# Mutating a minibinder against a Flavobacterium SMI1/KNR4 family protein

The target was an SMI1/KNR4 family protein from Flavobacterium.

Target sequence: MEKIKELIKLLLADFELENEEEIIENLKLAKENPEEYLKENDAEWLQEFAPEDALQFAITNEIFDFIIIGDKIDEIHELIVDEFEGDFPEYPYELKLNTTDYLQWVSKQIDENYPELELIEFGDSFGDSIQLMLVLKEDVARIKELCAEFIIRCNTTDEILKM

Starting binder sequence: SRRLTQDELLEAYARWLARLMSMRWARREGLDEDEDEGRLFPSDEDSEDGDSRRFYYYYQGRLFSLTVRRR

Backbone model:
């Protein structure tokens, strides 16, 4: 199986996409002819900014619905809660957690309530924002291996917290 | 072709991200995803250190914001 297709299936934790074939074709274009992909997606600015990141950008662009990113911690938490259809602990607003403390807290909640899942960093957001994904814990090692092969940033929450 | 300034690169990234976040928000709210976000405008408050910029935009009657940082 093509490694790009394998990576997408793992990042989506087996969620079935109706347009999977189109997405894989678009990602193959991003890898083989990044300038054309970026042009077709109104992202030519990336060529000056980080041309080596075209595949990572394309993955983020194509599966953005599965990328947990927001400007504020409570926005990020709402996205995480939505992944569990509301069945997740409330954000402790009174604690005023910074991003690091929040990642520590939310990772603990996932370990306690959904131990088969893990929150990982995927790619570079080209700024202060962190891009997170929920994946199967058993798949993390393979995801990191594929990301390393494609030169895409991928960190577990533990790795982020030790930085 | 012309090189973009650092401010232009930050704005381009911010526009790209705003579009994606708007489409996701509309989908989650059951609204029309084809509506375009409004023009991005910077915060009135300048960044003293120049490391980050805050942008605002209107989308379907709501005010959103995002903050981006120089690489």
């Amino acid at each position: 199986m093509e490694k790009i297709k394998e990576l997408i299936k793992l990042l989506l934790a087996d969620f079935e996409l109706e347009n999977e074939e189109e997405i894989i074709e678009n990602l193959k274009l991003a890898k083989e002819n990044p300038e054309e992909y970026l042009k077709e997606n109104d992202a030519e600015w990336l060529q000056e900014f980080a041309p080596e990141d075209a595949l990572q950008f394309a993955i983020t662009n194509e599966i953005f619905d599965f990328i947990i990113i927001g400007d504020k911690i409570d926005e990020i938490h709402e996205l995480i809660v939505d992944e569990f259809e509301g069945d997740f602990p409330e954000y402790p607003y009174e604690l005023k957690l910074n991003t690091t403390d929040y990642l520590q807290w939310v990772s603990k909640q996932i370990d306690e309530n959904y131990p088969e899942l893990e929150l990982i960093e995927f790619g570079d957001s080209f700024g202060d924002s962190i891009q997170l994904m929920l994946v199967l814990k058993e798949d993390v090692a393979r995801i990191k291996e594929l990301c390393a092969e494609f030169i895409i940033r991928c960190n577990t929450t533990d790795e982020i917290l030790k930085m | 072709s012309r090189r973009l300034t650092q401010d232009e690169l930050l704005e381009a990234y911010a526009r790209w991200l705003a579009r994606l976040m708007s489409m996701r928000w509309a989908r989650r709210e059951g609204l029309d995803e084809d509506e375009d976000e409004g023009r991005l405008f910077p915060s009135d408050e300048d960044s003293e250190d120049g490391d980050s910029r805050r942008f605002y935009y209107y989308y379907q009657g709501r005010l959103f914001s995002l903050t981006v940082r120089r690489r």

All structures and outcomes here were predicted by a model rather than measured, and real binding may differ.

## Candidate 1: W16F and R28A

In the binder's helix, Trp16 lay against target Trp45, Phe57, Thr60 and Asn61, hydrogen bonding to the last, while Arg28 formed a salt bridge with target Asp82. Together, W16F and R28A were predicted to be harmless but no improvement, so the starting design remained the parent sequence.

Phe16 kept the two aromatic partners, and Ala28 still touched Asp82. Neither the hydrogen bond nor the salt bridge appeared essential.

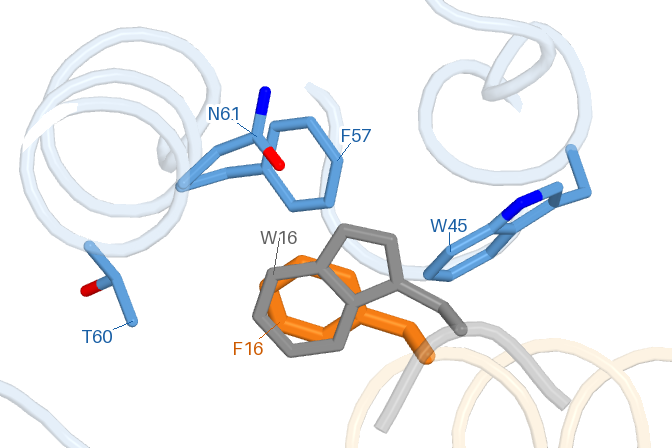
W16F beside target Trp45, Phe57, Thr60 and Asn61, with the old side chain in gray, the new one in orange and target residues in blue. Dashes in these pictures mark polar contacts in a single prediction; a bond that most other predictions lack is treated as absent in the text.

## Candidate 2: R28F

R28F put an aromatic ring in place of the arginine paired with target Asp82. The mutation was computed to be unfavorable.

The model could not place the binder confidently. Since alanine had been tolerated in candidate 1, a bulky nonpolar ring beside acidic residues was a likelier cause than the missing salt bridge.

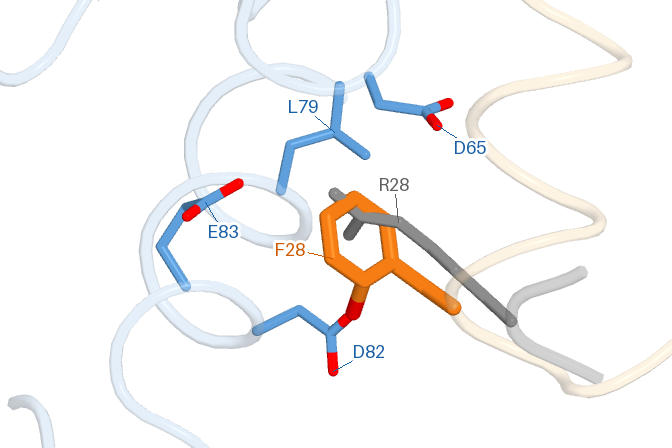
R28F with target Asp65, Leu79, Asp82 and Glu83.

## Candidate 3: L4Y and Y13R

Leu4, in the binder's opening loop, touched target Trp45 and Glu48. Helix residue Tyr13 contacted target Trp45, Ser125 and Phe126 and hydrogen bonded to the Ser125 backbone. With L4Y and Y13R, the candidate was far inferior by the score.

No reliable pose emerged. Placing a charge among aromatic rings may have been costly, although the two mutations were not separated.

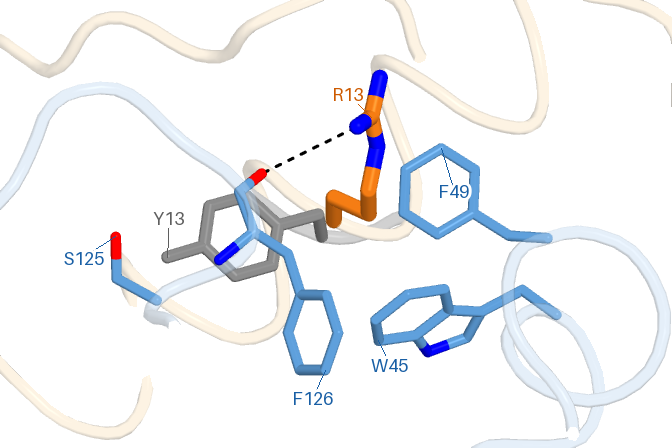
Y13R with target Trp45, Phe49, Ser125 and Phe126.

## Candidate 4: R24L

Arg24 reached from the binder's helix to target Phe64 and Leu79 and hydrogen bonded to the backbone of target Ile67 and Ile69. R24L was predicted to be harmful.

The binder's placement became uncertain. Leucine offered nonpolar surface but no side-chain donors for backbone carbonyls, which suggested that those hydrogen bonds mattered.

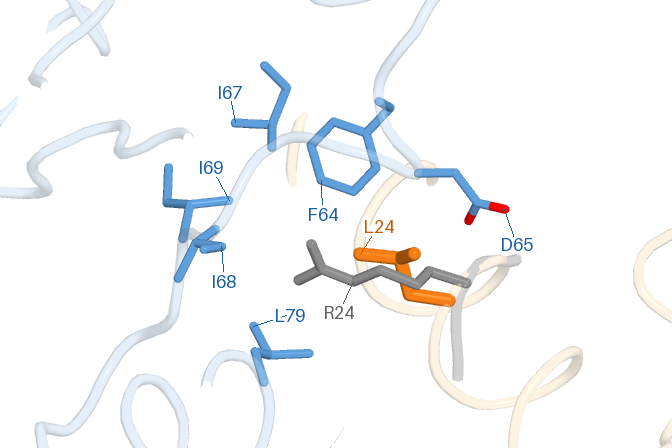
R24L laid onto the parent's pose, with target Phe64, Asp65, Ile67, Ile68, Ile69 and Leu79.

## Candidate 5: M21G

M21G removed a helix side chain that rested on target Phe64. The change was computed to be strongly unfavorable.

The model found no convincing complex. Glycine probably both cost nonpolar packing and, through its flexibility, weakened the helix carrying the neighboring contacts.

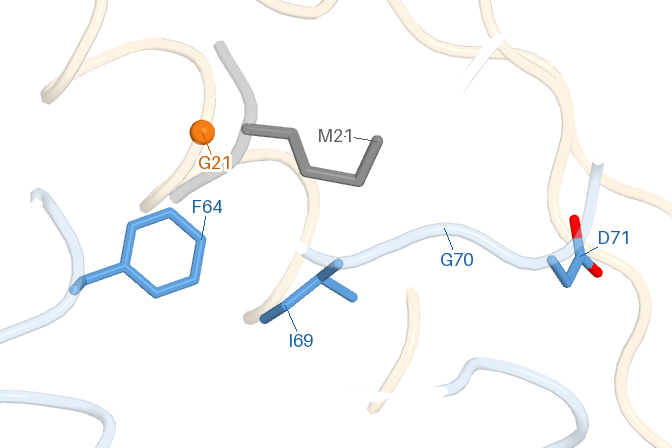
M21G with target Phe64, Ile69, Gly70 and Asp71.

## Candidate 6: L20M

Binder Leu20, also in the helix, leaned on the same target Phe64. L20M left the candidate about level with the parent sequence by the score and was not kept.

Met20 retained Phe64 and also reached target Asn61, while binder Trp16 gained contact with Phe64. One flexible nonpolar chain seemed to serve as well as another.

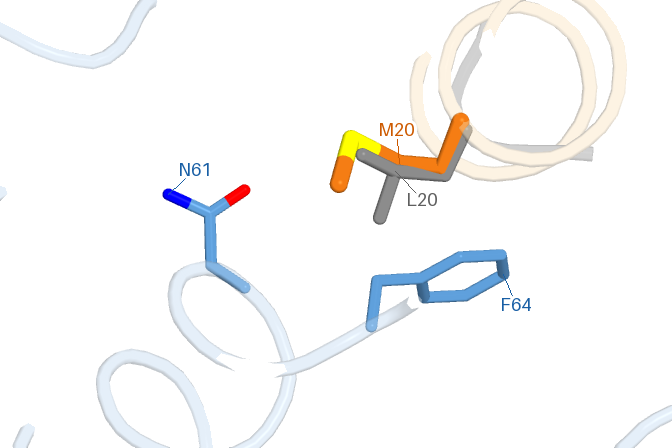
L20M with target Asn61 and Phe64.

## Candidate 7: W16L and L20Y

W16L shrank the residue spanning target Trp45, Phe57, Thr60 and Asn61, and L20Y enlarged one touching target Phe64. The pair was predicted to be harmful.

The pose was too uncertain to read contacts from. Lost aromatic surface at position 16, an ill-fitting ring at position 20, or both could have been responsible.

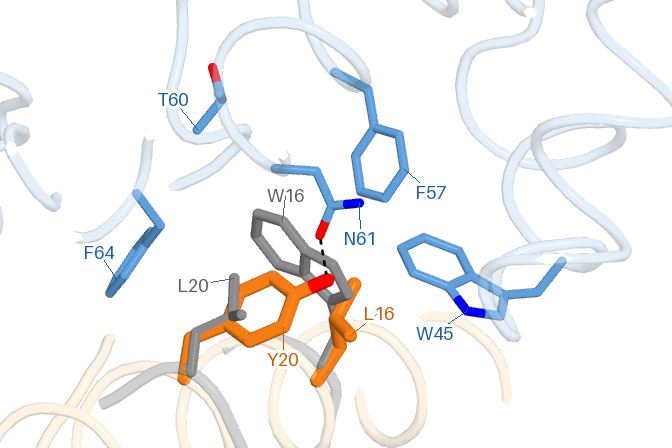
W16L and L20Y with target Trp45, Phe57, Thr60, Asn61 and Phe64.

## Candidate 8: L20F

L20F alone replaced the leucine resting on target Phe64. By the score, this candidate was inferior to the parent sequence.

Phe20 touched target Asn61 and Phe64, as methionine had, but binder Met21 lost its contact with Phe64. The rigid ring may have crowded out its neighbor where a flexible chain could adjust.

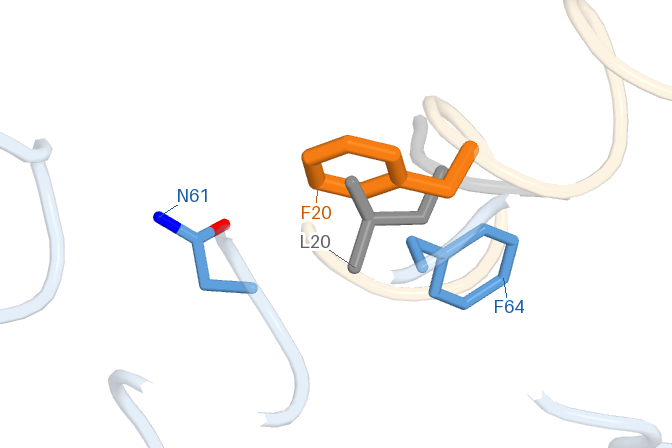
L20F with target Asn61 and Phe64.

## Candidate 9: R2K

Arg2, in the binder's opening loop, only grazed target Glu48. R2K, which preserved the positive charge, was computed to be unfavorable.

Lys2 remained just as peripheral. Elsewhere, binder Leu4 stopped packing against Glu48 and Arg24 lost its bond to target Ile69, while binder Trp25 and Arg62 gained contacts with target Glu78. These scattered shifts did not clearly explain the result.

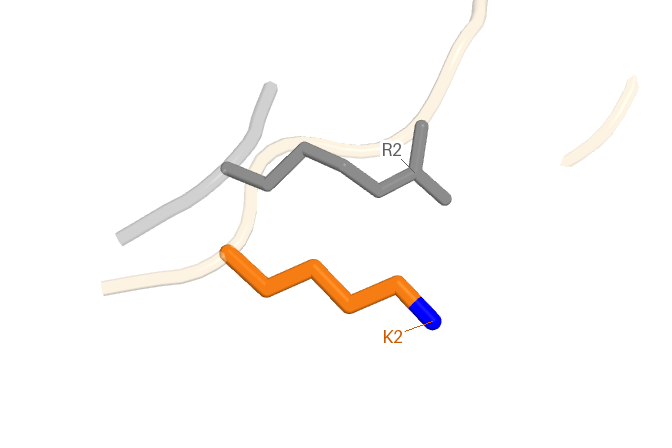
R2K, with no target residue near enough to be drawn.

## Candidate 10: L20Y and R69K

Binder Leu20 contacted target Phe64, and Arg69, in the binder's third strand, lay against target Gly127 and formed a salt bridge with Asp128. Combining L20Y with R69K was predicted to be harmful.

No dependable arrangement was found. Tyrosine was a plausible cause given the L20F result, but the shorter reach of lysine could also have contributed.

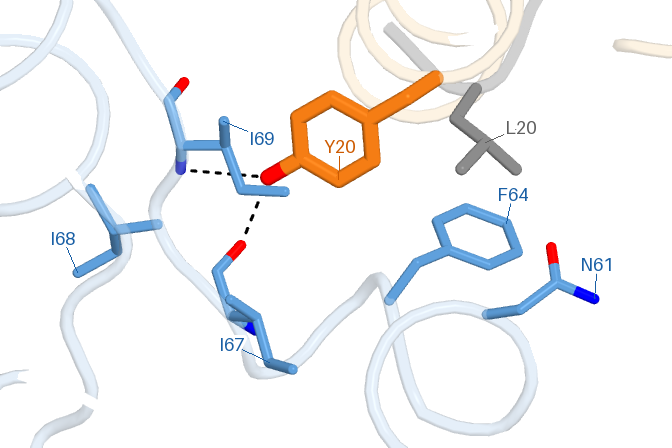
L20Y with target Asn61, Phe64, Ile67, Ile68 and Ile69.

## Candidate 11: L9Q and L20F

Early in the binder's helix, Leu9 sat against target Trp45 and Phe49, while Leu20 met target Phe64 farther along. L9Q with L20F was far inferior by the score.

The binder had no well-defined placement. The drop exceeded that of L20F alone, suggesting that polar glutamine was a poor partner for the two aromatic rings.

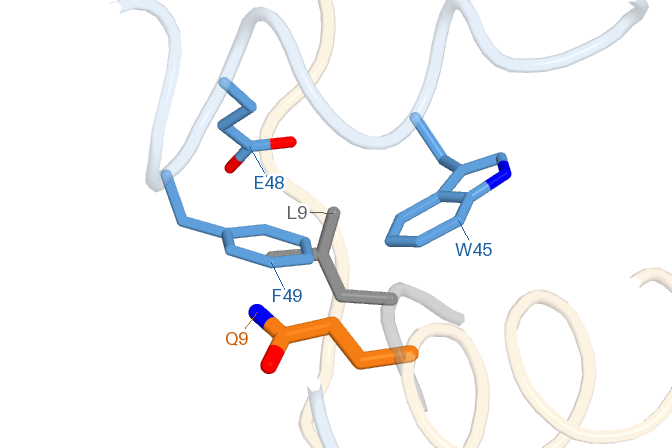
L9Q with target Trp45, Glu48 and Phe49.

## Candidate 12: Y13I and L20M

Y13I removed the ring that touched target Trp45, Ser125 and Phe126, along with its hydrogen bond, and L20M changed a partner of target Phe64. The combination was computed to be neutral, and the parent sequence stayed.

Ile13 nestled against target Trp45, Phe49 and Phe126, and Met20 again reached Asn61 and Phe64. Nonpolar packing seemed more important at position 13 than the bond to Ser125.

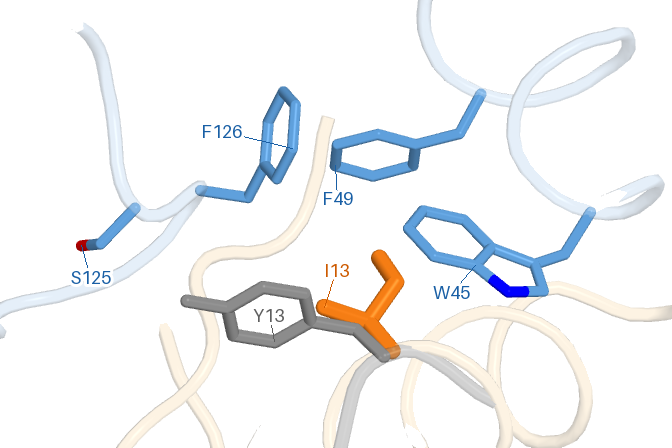
Y13I with target Trp45, Phe49, Ser125 and Phe126.

## Candidate 13: R24W

R24W replaced the arginine that lay on target Phe64 and Leu79 and bonded to the Ile67 and Ile69 backbone. This mutation was predicted to be harmful.

As with leucine, the pose was unreliable. Tryptophan's rigid ring and single donor probably could not reproduce arginine's long reach and multiple hydrogen bonds.

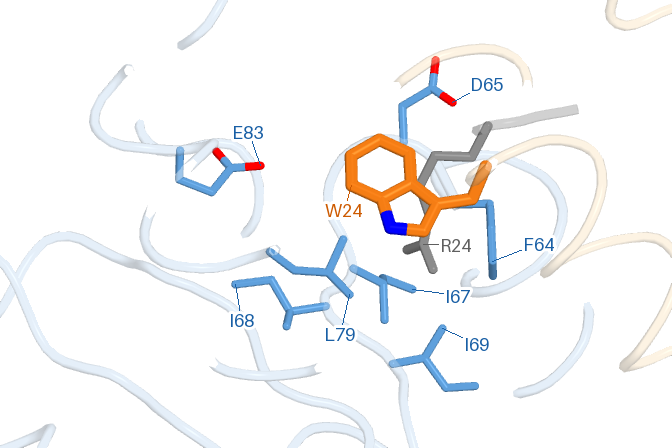
R24W with target Phe64, Asp65, Ile67, Ile68, Ile69, Leu79 and Glu83.

## Candidate 14: L4F and R71D

Binder Leu4 touched target Trp45 and Glu48, with a backbone hydrogen bond to the latter, and the binder's last residue, Arg71, rested on target Phe49. L4F with R71D was far superior by the score and became the parent sequence.

Phe4 kept leucine's contacts, whereas binder Asp71 had no lasting partner. Binder Leu9 gained target Glu48, Tyr13 gained Phe49, and Arg24 traded its bond to the Ile69 backbone for one to that of Phe64. A ring may have covered Trp45 better, but neither mutation could be credited alone.

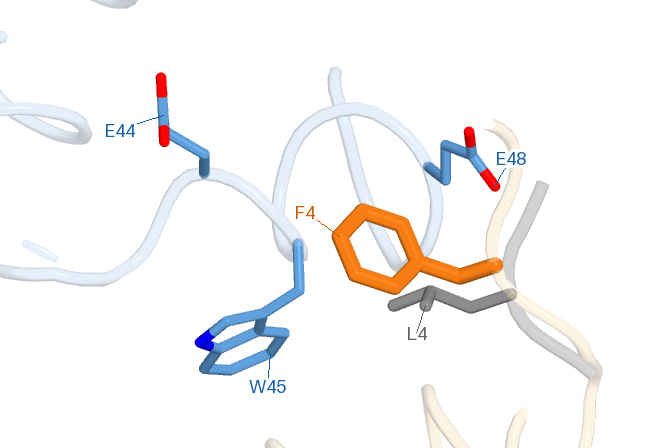
L4F with target Glu44, Trp45 and Glu48.

## Candidate 15: L10M

Leu10, in the binder's helix, only brushed target Phe49. L10M was predicted to be helpful and joined L4F and R71D in the parent sequence.

Met10 made equally little contact. In the binder's strands, Ser52 gained a hydrogen bond to target Asp128 and Ser65 a contact with target Asp71, while Arg69 lost its salt bridge to Asp128. The benefit may have been indirect, since the local contacts did not explain it.

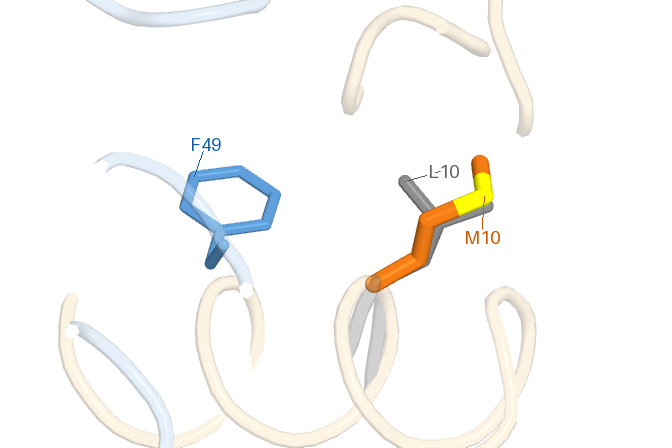
L10M with target Phe49.

## Candidate 16: A12E and L17K

A12E and L17K put charges in the helix, where Ala12 had touched target Trp45 and Leu17 had touched target Phe64. The pair was computed to be unfavorable.

Glu12 stayed on Trp45. Lys17 instead met target Ile69 and Ser129 and hydrogen bonded to Gln131, and binder Met21 also left Phe64. Uncovering Phe64 or pressing a carboxylate against Trp45 may have outweighed the new bond.

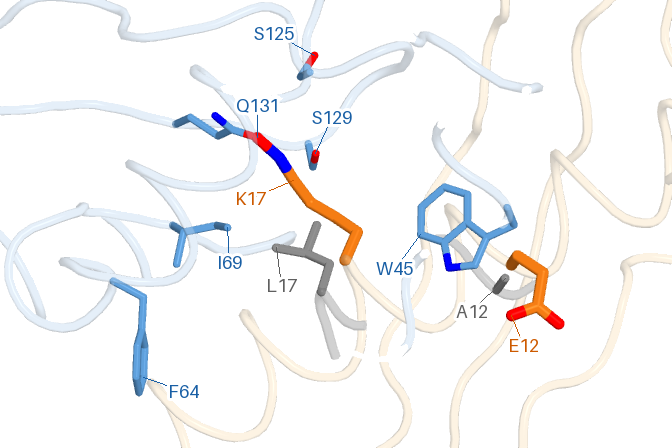
L17K and A12E with target Trp45, Phe64, Ile69, Ser125, Ser129 and Gln131.

## Candidate 17: R15L and D71R

Neither the binder's helix residue Arg15 nor its terminal Asp71 had a consistent target contact. R15L with the reversion D71R was predicted to be harmless, but brought no gain and was not kept.

Leu15 stayed off the interface. Arg71 touched target Phe49 and Phe126 and hydrogen bonded to the Phe49 backbone. The terminal aspartate thus seemed dispensable in this background.

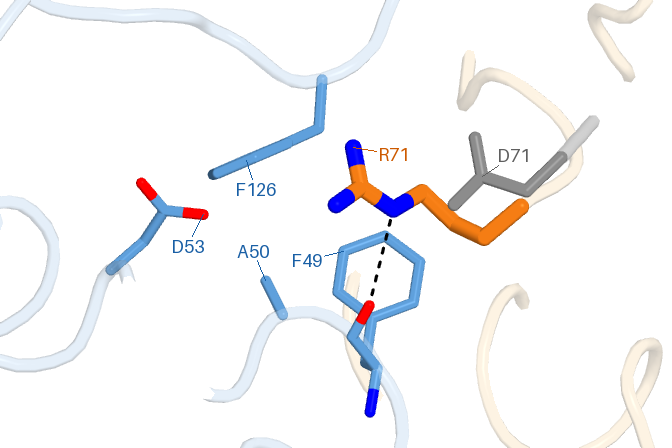
D71R with target Phe49, Ala50, Asp53 and Phe126.

## Candidate 18: F4L and R15L

F4L reverted the residue lying on target Trp45 and Glu48, and R15L again changed one with no regular partner. By the score, the candidate was comparable to the parent sequence, which was retained.

Leu4 kept Trp45 and its backbone bond to Glu48 but lost the packing against Glu48, and Leu15 again found no partner. Both reversions had now been tolerated alongside L10M and R15L, leaving the source of candidate 14's gain unresolved.

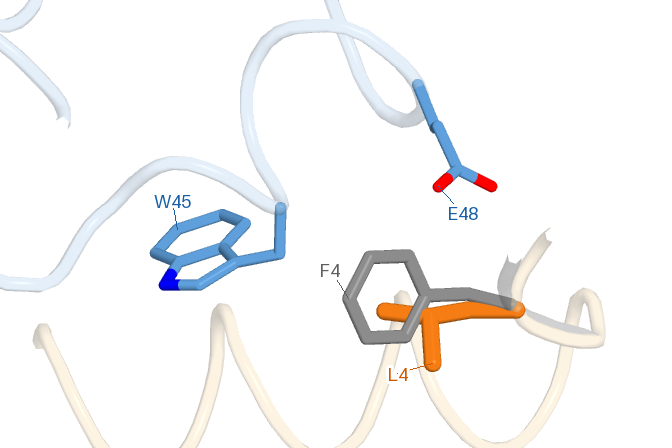
F4L with target Trp45 and Glu48.

## The final sequence: L4F, L10M and R71D

Candidate 15 was the best overall. It was far superior to the start by the score, and its interface was predicted with confidence.

Final binder sequence: SRRFTQDELMEAYARWLARLMSMRWARREGLDEDEDEGRLFPSDEDSEDGDSRRFYYYYQGRLFSLTVRRD

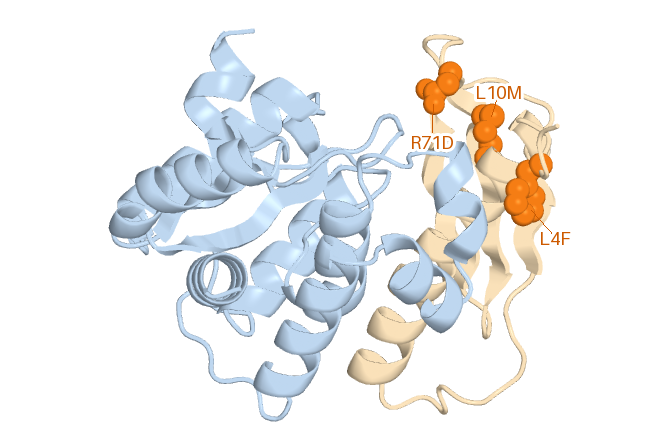
The final complex, with the target in pale blue, the binder in pale orange and side chains that differ from the start as orange spheres.

## What the predictions favored

The predictions favored a nonpolar binder face covering two aromatic areas of the target. Around target Trp45 and Phe49, this meant phenylalanine or leucine at binder position 4, leucine at 9, alanine at 12, tyrosine or isoleucine at 13, and an aromatic ring at 16. Methionine was preferred at peripheral position 10. Around target Phe64, it meant binder Leu17, Met21, and leucine or methionine at 20.

Among polar contacts, binder Arg24 had the clearest support, bonding to the target backbone where both nonpolar replacements fared worse. In the final model, binder Arg27, Arg28, Arg54 and Arg69 paired with target Asp65, Asp82, Asp71 and Asp124, respectively, although the Arg28 bridge had appeared dispensable.

The predictions argued against aromatic rings at binder positions 20 and 28, glycine at 21, nonpolar residues at 24 and, for unclear reasons, lysine at 2. Polar or charged replacements at 9, 12, 13 and 17, and leucine at 16, also looked best avoided, though that evidence came only from paired mutations.